# An antibody Fv against prefoldin subunit 6

The target was prefoldin subunit 6 from a grass (Poaceae), part of a chaperone complex that captures unfolded proteins. The site was almost entirely helical, with one stretch near each end of the sequence.

Target: MATAAAGLAPAKEVVEKKVELLKEIRAHEVAIAELDNLNPSRAVYQKAGNIFFRKSVKSVITTEQKQLDQAKARLSKLNQA

Starting Fv: VH: EVQLQQSGPELVKPGASVKMSCKASGYTFTAFYMHWVKQKPGQGLEWIGYIDPEDGNTKYNEKFKGKATLTSDKSSSTAYMELSSLTSEDSAVYYCARSPNFEYWGQGTLVTVSA VL: DIVMTQSPATLSVTPGDRVSLSCRASQSIDILLHWYRQKSHESPRLLIKYADELESGIPSRFSGSGSGSDFTLSINSVEPEDVGVYYCQNGLVPPTTFGSGTKLEIK

Folding the sequences together gives this model.
């Protein structure tokens, strides 16, 4: 016996997907805001597993901004599924 | 840095067609849907539809099917809207806006349909 | 289609007043509700996204609240520059319909 209406299931799925993307977007925005409080040429270390990668604050902001734009782009096209 | 620059005002006769443009800059044009919105003088906002500039896929508000045609050109980063069989009801300002939250809008294109 | 109903249609206030604008969706849209202000002869401008998140560059006197189908935009101390028409928008699914607007005027 089917327990969920097809129309209700698509709407709930769309909400869930958008909320997850929004969480990702907000995480990048917070990271950029925190990094903007630092000297752009300051060295920082990003952990990847057991390895630390040395990068400048400016480089990390650039990467975060690119990821933010990509997440916004994904959300743009999810709205119109 | 993101900018949406729309074409200038159009004065047209009933029964004719008009094609307007929205040139995008400051972001990857093909990565975001472009939306179009109608506003008659002194009235509210009506959503017309969108285009995916990557593959040309469109979706229209049922009210505008047969009236509006959305296209785009990747090489010039420009979205287009054509309105056909114009009547006085088509006199309005038409905006382009970039999804997801319409944080960027064009300046609008005024279309005046006058006999 | 999701119908967005705004009230009141017009709101006349004195500078310094606290005001609230109502927006109701005909079915739940969770937090996926956006608010815009349109000043005379200008394009709409995003004020609040996702019900309560203030857009960058928007003064802190603006705030948003609500979820599901009932939403409110508040201005805690109206300034003369706030004159314009305020629109809410369904951000859940196409057609991404707008409310009919609330016109804010200064007495």
């Amino acid at each position: 016996m089917a327990t969920a209406a097809a129309g209700l299931a698509p709407a709930k799925e769309v909400v869930e997907k958008k909320v997850e993307l929004l969480k990702e977007i907000r995480a990048h925005e917070v990271a950029i805001a925190e990094l903007d409080n630092l000297n752009p040429s300051r060295a920082v270390y990003q952990k990847a597993g057991n390895i630390f990668f040395r990068k400048s604050v400016k480089s990390v902001i650039t990467t975060e901004q690119k990821q933010l734009d990509q997440a916004k782009a994904r959300l743009s096209k999810l709205n119109q599924a | 840095e993101v900018q949406l620059q729309q074409s200038g005002p159009e004065l047209v006769k009933p029964g004719a067609s008009v094609k307007m443009s929205c040139k995008a800059s400051g972001y990857t044009f093909t990565a975001f849907y472009m939306h179009w919105v109608k506003q008659k003088p002194g009235q509210g906002l009506e959503w017309i539809g969108y285009i995916d500039p990557e593959d040309g896929n469109t979706k229209y508000n049922e009210k505008f099917k047969g009236k509006a045609t959305l296209t785009s050109d990747k090489s010039s980063s420009t979205a287009y809207m054509e309105l056909s069989s114009l009547t006085s009801e088509d006199s309005a300002v038409y905006y382009c806006a970039r999804s997801p939250n319409f944080e960027y809008w064009g300046q609008g294109t005024l279309v005046t349909v006058s006999a | 289609d999701i119908v967005m109903t705004q009230s009141p249609a017009t709101l006349s206030v004195t500078p310094g007043d606290r005001v609230s604008l109502s927006c109701r969706a005909s079915q739940s849209i969770d937090i996926l509700l956006h608010w815009y202000r349109q000043k005379s002869h200008e394009s709409p401008r995003l004020l609040i996204k996702y019900a309560d998140e203030l857009e960058s560059g928007i003064p802190s006197r603006f705030s948003g609240s609500g979820s599901g189908s009932d939403f409110t935009l508040s201005i805690n101390s109206v300034e003369p520059e706030d004159v314009g028409v305020y629109y809410c928008q369904n951000g859940l699914v196409p057609p991404t319909t707008f409310g009919s607007g609330t016109k804010l005027e200064i007495k």

Binder residues are marked HC (heavy chain) or LC (light chain), and unmarked residues belong to the target. Numbering is sequential along each chain. All structures, and all effects on binding, were computed rather than measured.

## The heavy-chain loops and LC CDR1

Round 1 combined HC A31L with LC L32I, and predicted affinity was far lower than the starting design's. HC A31 had only grazed A73 and K77, whereas LC L32 had rested against V15 and K18. The variant could not be placed reliably on the target, so the cause stayed unclear.

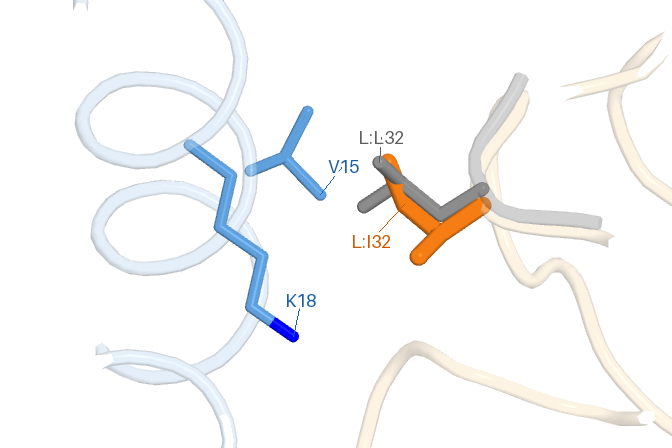
LC L32I overlaid on the earlier pose near V15 and K18, with the old side chain gray, the new one orange and target residues blue. In every panel, a dashed line is a polar contact in that particular model; the text follows the consensus of the predictions, so the two can differ.

In round 2, HC S99L with LC D52Q was computed to be strongly unfavorable. HC S99 had hydrogen-bonded to S76, while LC D52 only brushed R26. No dependable complex emerged. Leucine is bulkier than serine and lacks its hydroxyl, making it the likelier problem.

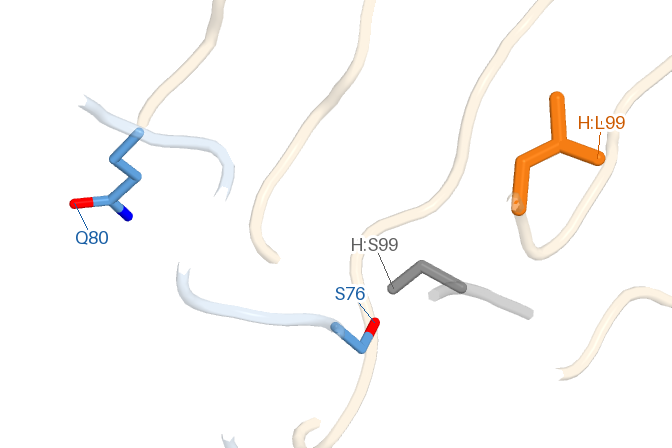
HC S99L beside S76 and Q80.

Round 3, with HC D52N, HC P100E and LC L32I, underperformed badly in silico and left the binding mode unresolved. Asparagine could not retain the HC D52 salt bridge to K77, and glutamate put a charge where proline had lain against L75 and S76. Either could have been costly.

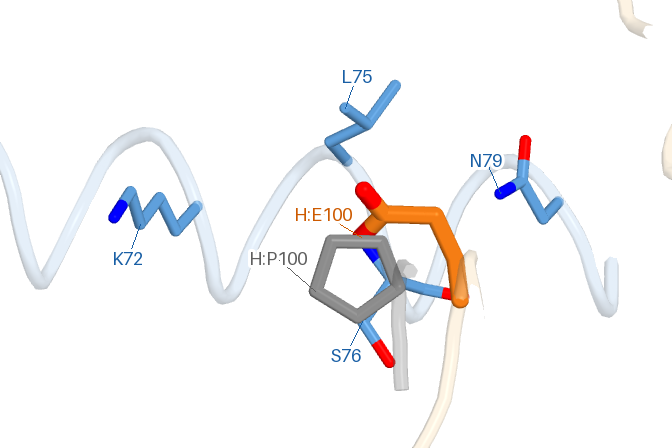
HC P100E among K72, L75, S76 and N79.

HC A31Q and HC Y50V, in round 4, were predicted to be highly deleterious. HC Y50 had leaned on Q80, which valine may have been too short to reach, though there was no trustworthy model to check.

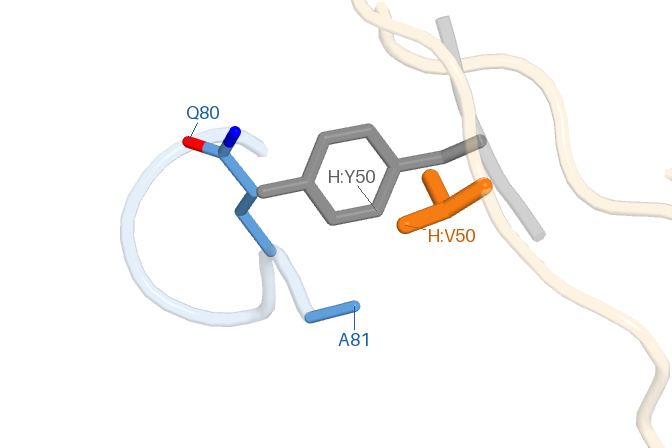
HC Y50V near Q80 and A81.

## The contacts at Q80, K18 and L22

Round 5 paired HC Y50M with LC G91D, and predicted affinity was higher. The long, flexible methionine kept the contact with Q80, so a ring seemed unnecessary there. LC D91 preserved the backbone hydrogen bond to K18 and added a salt bridge to it, a plausible source of the gain. Both mutations were carried forward.

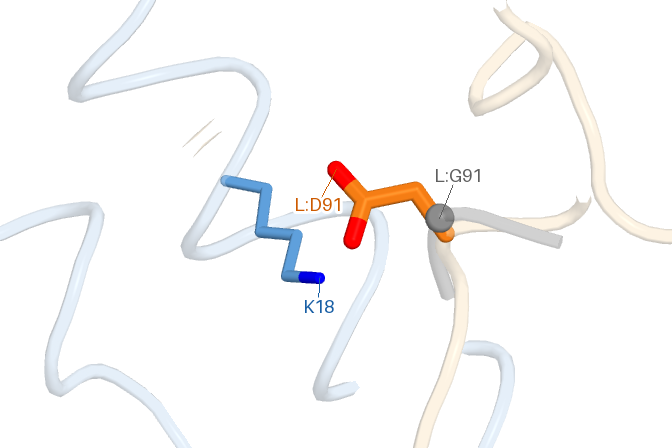
LC G91D facing K18.

Round 6 tried HC S99T, LC Y50S and LC E53D, a set predicted to be neutral. Threonine kept a hydroxyl bonded to S76. LC S50 largely lost touch with L22, while LC D53 still paired with R26 and still sat near the like-charged E29. New contacts, including LC D52 with R26, may have offset the lost packing. The round 5 design remained the best so far.

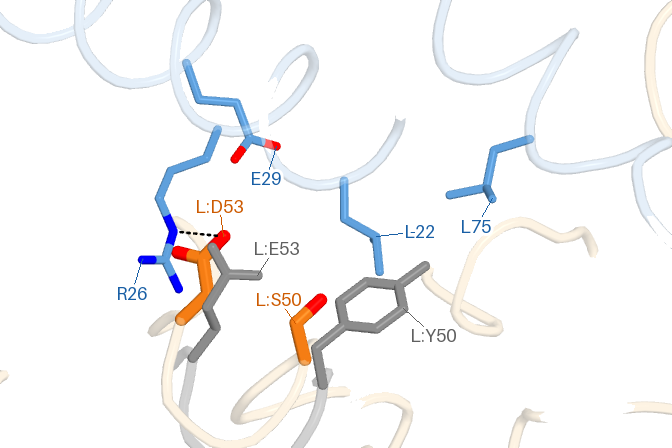
LC E53D and LC Y50S with L22, R26, E29 and L75.

With HC F32R, LC D30N and LC Y50F in round 7, predicted affinity fell sharply, and no credible pose was found. The old residues had covered K72, A73 and S76 (HC F32), V15 (LC D30) and L22 (LC Y50). Replacing a ring with a positive charge next to K72 looked the most disruptive change.

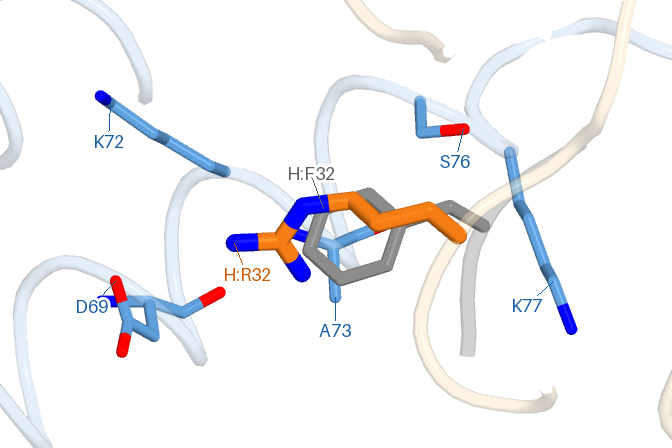
HC F32R overlaid on the earlier pose near K72, A73 and S76.

Round 8 brought HC Y33I, LC Y50F and LC L92V, and outperformed the best design so far in silico. HC I33 kept the backbone hydrogen bond to S76 and the packing against K77 and Q80. LC F50 reached L75 as well as L22, a greasy pair well suited to phenylalanine. LC V92 shifted its contact from A11 to V15, still bonding to K18 through its backbone. Elsewhere, HC E54 gained a salt bridge to K77. All three mutations were retained, with the credit undivided.

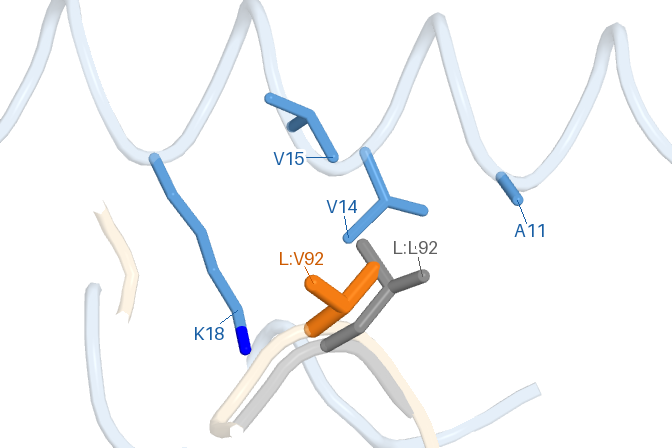
LC L92V among A11, V14, V15 and K18.

## Around K72 and S76

In round 9, HC S99R, HC E103Q and LC L32A were computed to be very unfavorable, and the complex could not be modelled with confidence. Arginine probably crowded S76, glutamine removed the charge that had paired with K72, and alanine offered less surface to V15 and K18.

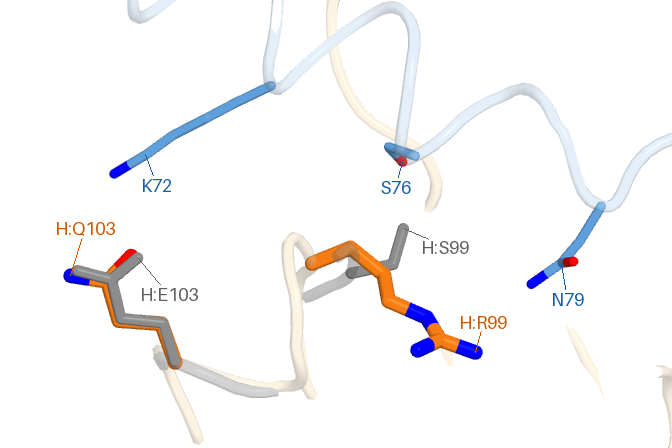
HC S99R and HC E103Q overlaid on the earlier pose near K72, S76 and N79.

Round 10 made HC F32N, HC I33A and HC P100S, and predicted affinity was again much lower. Together the old side chains had covered most of the helix from K72 to Q80. Smaller or more polar replacements presumably stripped that cover, although no reliable structure confirmed it.

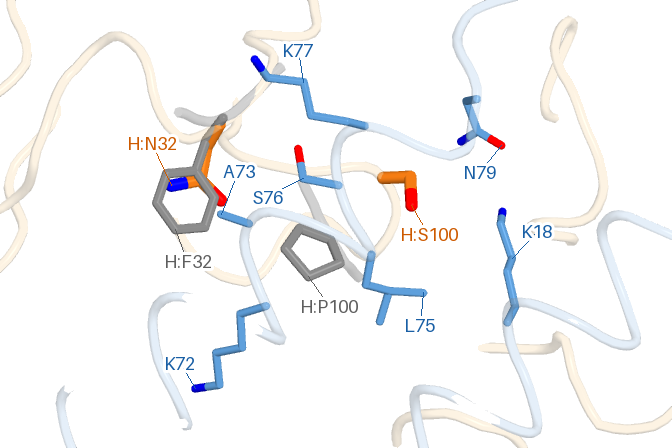
HC P100S and HC F32N overlaid on the earlier pose near K72, A73, L75 and S76.

HC A31Y, HC K59R and HC S99G underperformed in silico in round 11. The tyrosine gained packing against A73, but HC R59 only skimmed Q80 and A81, where lysine had made firm contact. Glycine gave up the hydrogen bond to S76. Taken with the leucine, threonine and arginine variants, this suggested that HC 99 needed a small side chain with a hydroxyl.

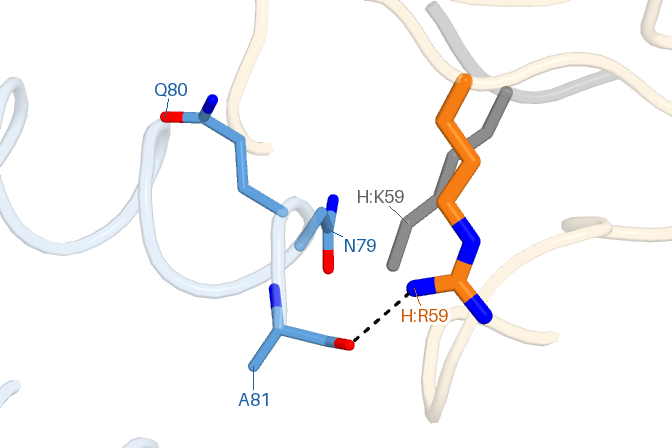
HC K59R near N79, Q80 and A81.

## HC CDR2, LC CDR3 and their neighbors

Round 12, HC P53T with LC V92L, left predicted affinity about unchanged. Neither residue at HC 53 made a lasting target contact. The restored leucine touched V15 and K18 only lightly, and LC V93 lost V14. That this cost so little hinted that LC L92V was not the main gain of round 8. Neither mutation was kept.

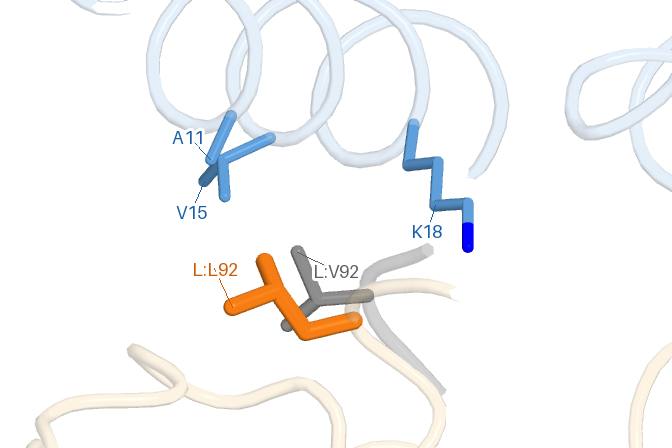
LC V92L beside A11, V15 and K18.

Round 13 reverted two positions with HC I33Y and LC D91G, which was predicted to be severely deleterious. No convincing pose remained. Glycine could not form the salt bridge to K18, and tyrosine put more bulk against K77 and Q80. Yet both had been accommodated in the starting design, so their effect apparently depended on the other changes.

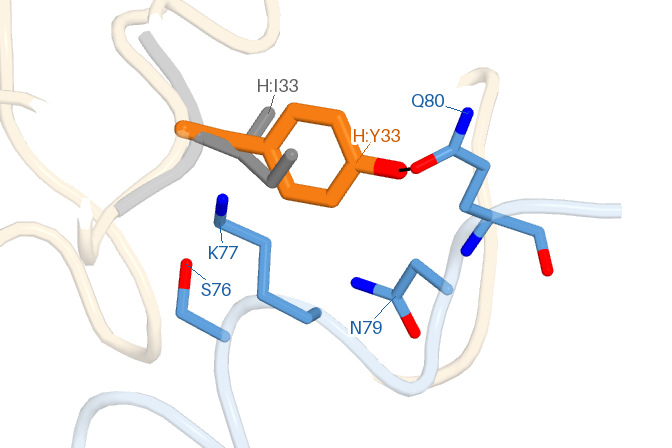
HC I33Y with S76, K77, N79 and Q80.

In round 14, HC D55E and LC D30G were predicted to be neutral. HC 55 lost a faint contact with Q80, and both LC 30 and LC V92 came away from V15. These contacts seemed dispensable, and the round 8 design stayed the best so far.

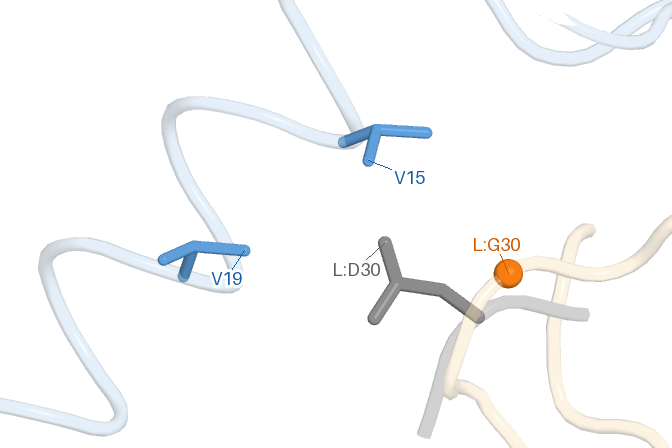
LC D30G near V15 and V19.

## The helix from V15 to E29

Round 15 combined LC L32V with LC E53I and was computed to be favorable. LC V32 held on to V15 but let go of K18. LC I53 traded the salt bridge with R26 for packing against L22 and R26, and removed an acid from beside E29. LC I31 also gained V19.

The LC D52 and LC D91 salt bridges disappeared too, and LC E55 now lay near E29, so better nonpolar packing probably outweighed the electrostatic losses. Both mutations were carried forward. Valine's acceptability also argued against blaming side-chain branching at LC 32 for rounds 1 and 3.

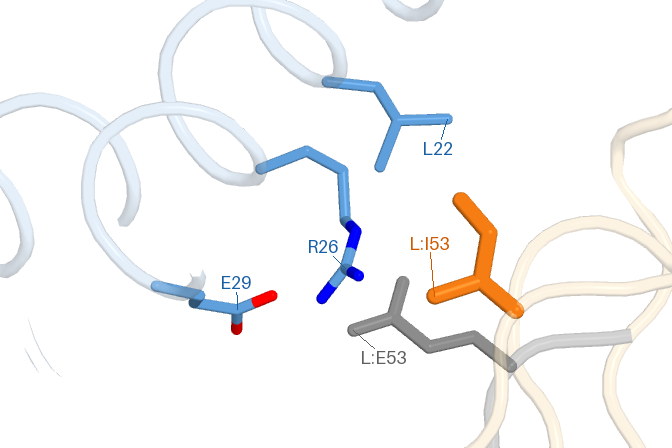
LC E53I with L22, R26 and E29.

Round 16 introduced LC I53V and LC D91F, and predicted affinity was lower. Valine still met L22 and R26, while phenylalanine kept the backbone bond to K18 and added packing against N79. HC K59 lost its packing with Q80. The contacts did not clearly explain the decline, though a smaller side chain at L22 or the loss of an acid near K18 may have contributed.

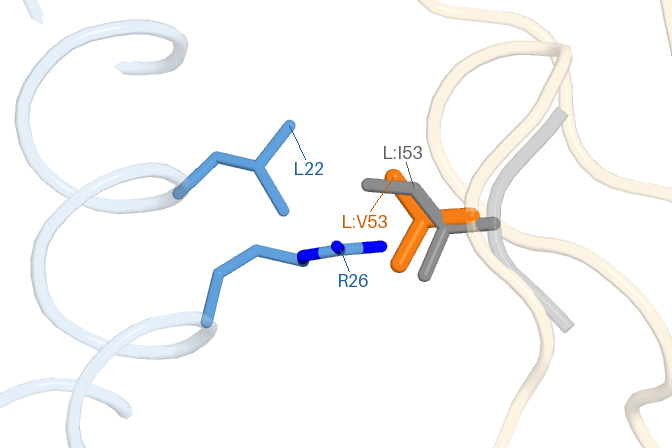
LC I53V against L22 and R26.

## What this target wants

The round 15 design was the best overall, with a confidently modelled interface and far higher predicted affinity than the start. It carried HC Y33I and Y50M, and LC L32V, Y50F, E53I, G91D and L92V.

Final Fv: VH: EVQLQQSGPELVKPGASVKMSCKASGYTFTAFIMHWVKQKPGQGLEWIGMIDPEDGNTKYNEKFKGKATLTSDKSSSTAYMELSSLTSEDSAVYYCARSPNFEYWGQGTLVTVSA VL: DIVMTQSPATLSVTPGDRVSLSCRASQSIDIVLHWYRQKSHESPRLLIKFADILESGIPSRFSGSGSGSDFTLSINSVEPEDVGVYYCQNDVVPPTTFGSGTKLEIK

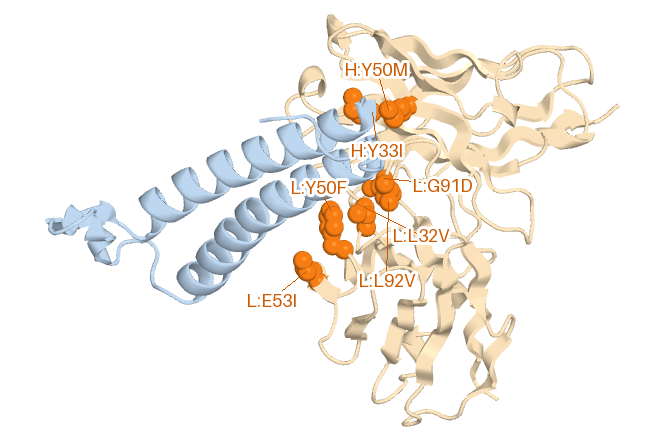
The final complex, with the target pale blue, the binder pale orange and side chains that differ from the start as orange spheres.

Mutations always came in groups, so preferences at single positions remain inferences. Along the target's C-terminal helix, the predictions favor a small hydroxyl side chain at HC 99 for S76, surrounded by nonpolar HC F32, I33, M50 and P100. They favor acids at HC 52 and 54 for K77 and at HC 103 for K72, with HC K59 reaching Q80 and A81.

Along the N-terminal helix, they favor hydrophobic cover: valine at LC 32 against V15, phenylalanine at LC 50 spanning L22 and L75, and isoleucine at LC 53 over L22 and R26. Aspartate is preferred at LC 91 near K18, even without a persistent salt bridge. HC 53, HC 55, LC 30 and LC 92 appear more forgiving.

The predictions disfavor bulk or glycine at HC 99, polar or charged replacements for HC F32 and P100, and neutralizing the heavy-chain acids that meet the target's lysines.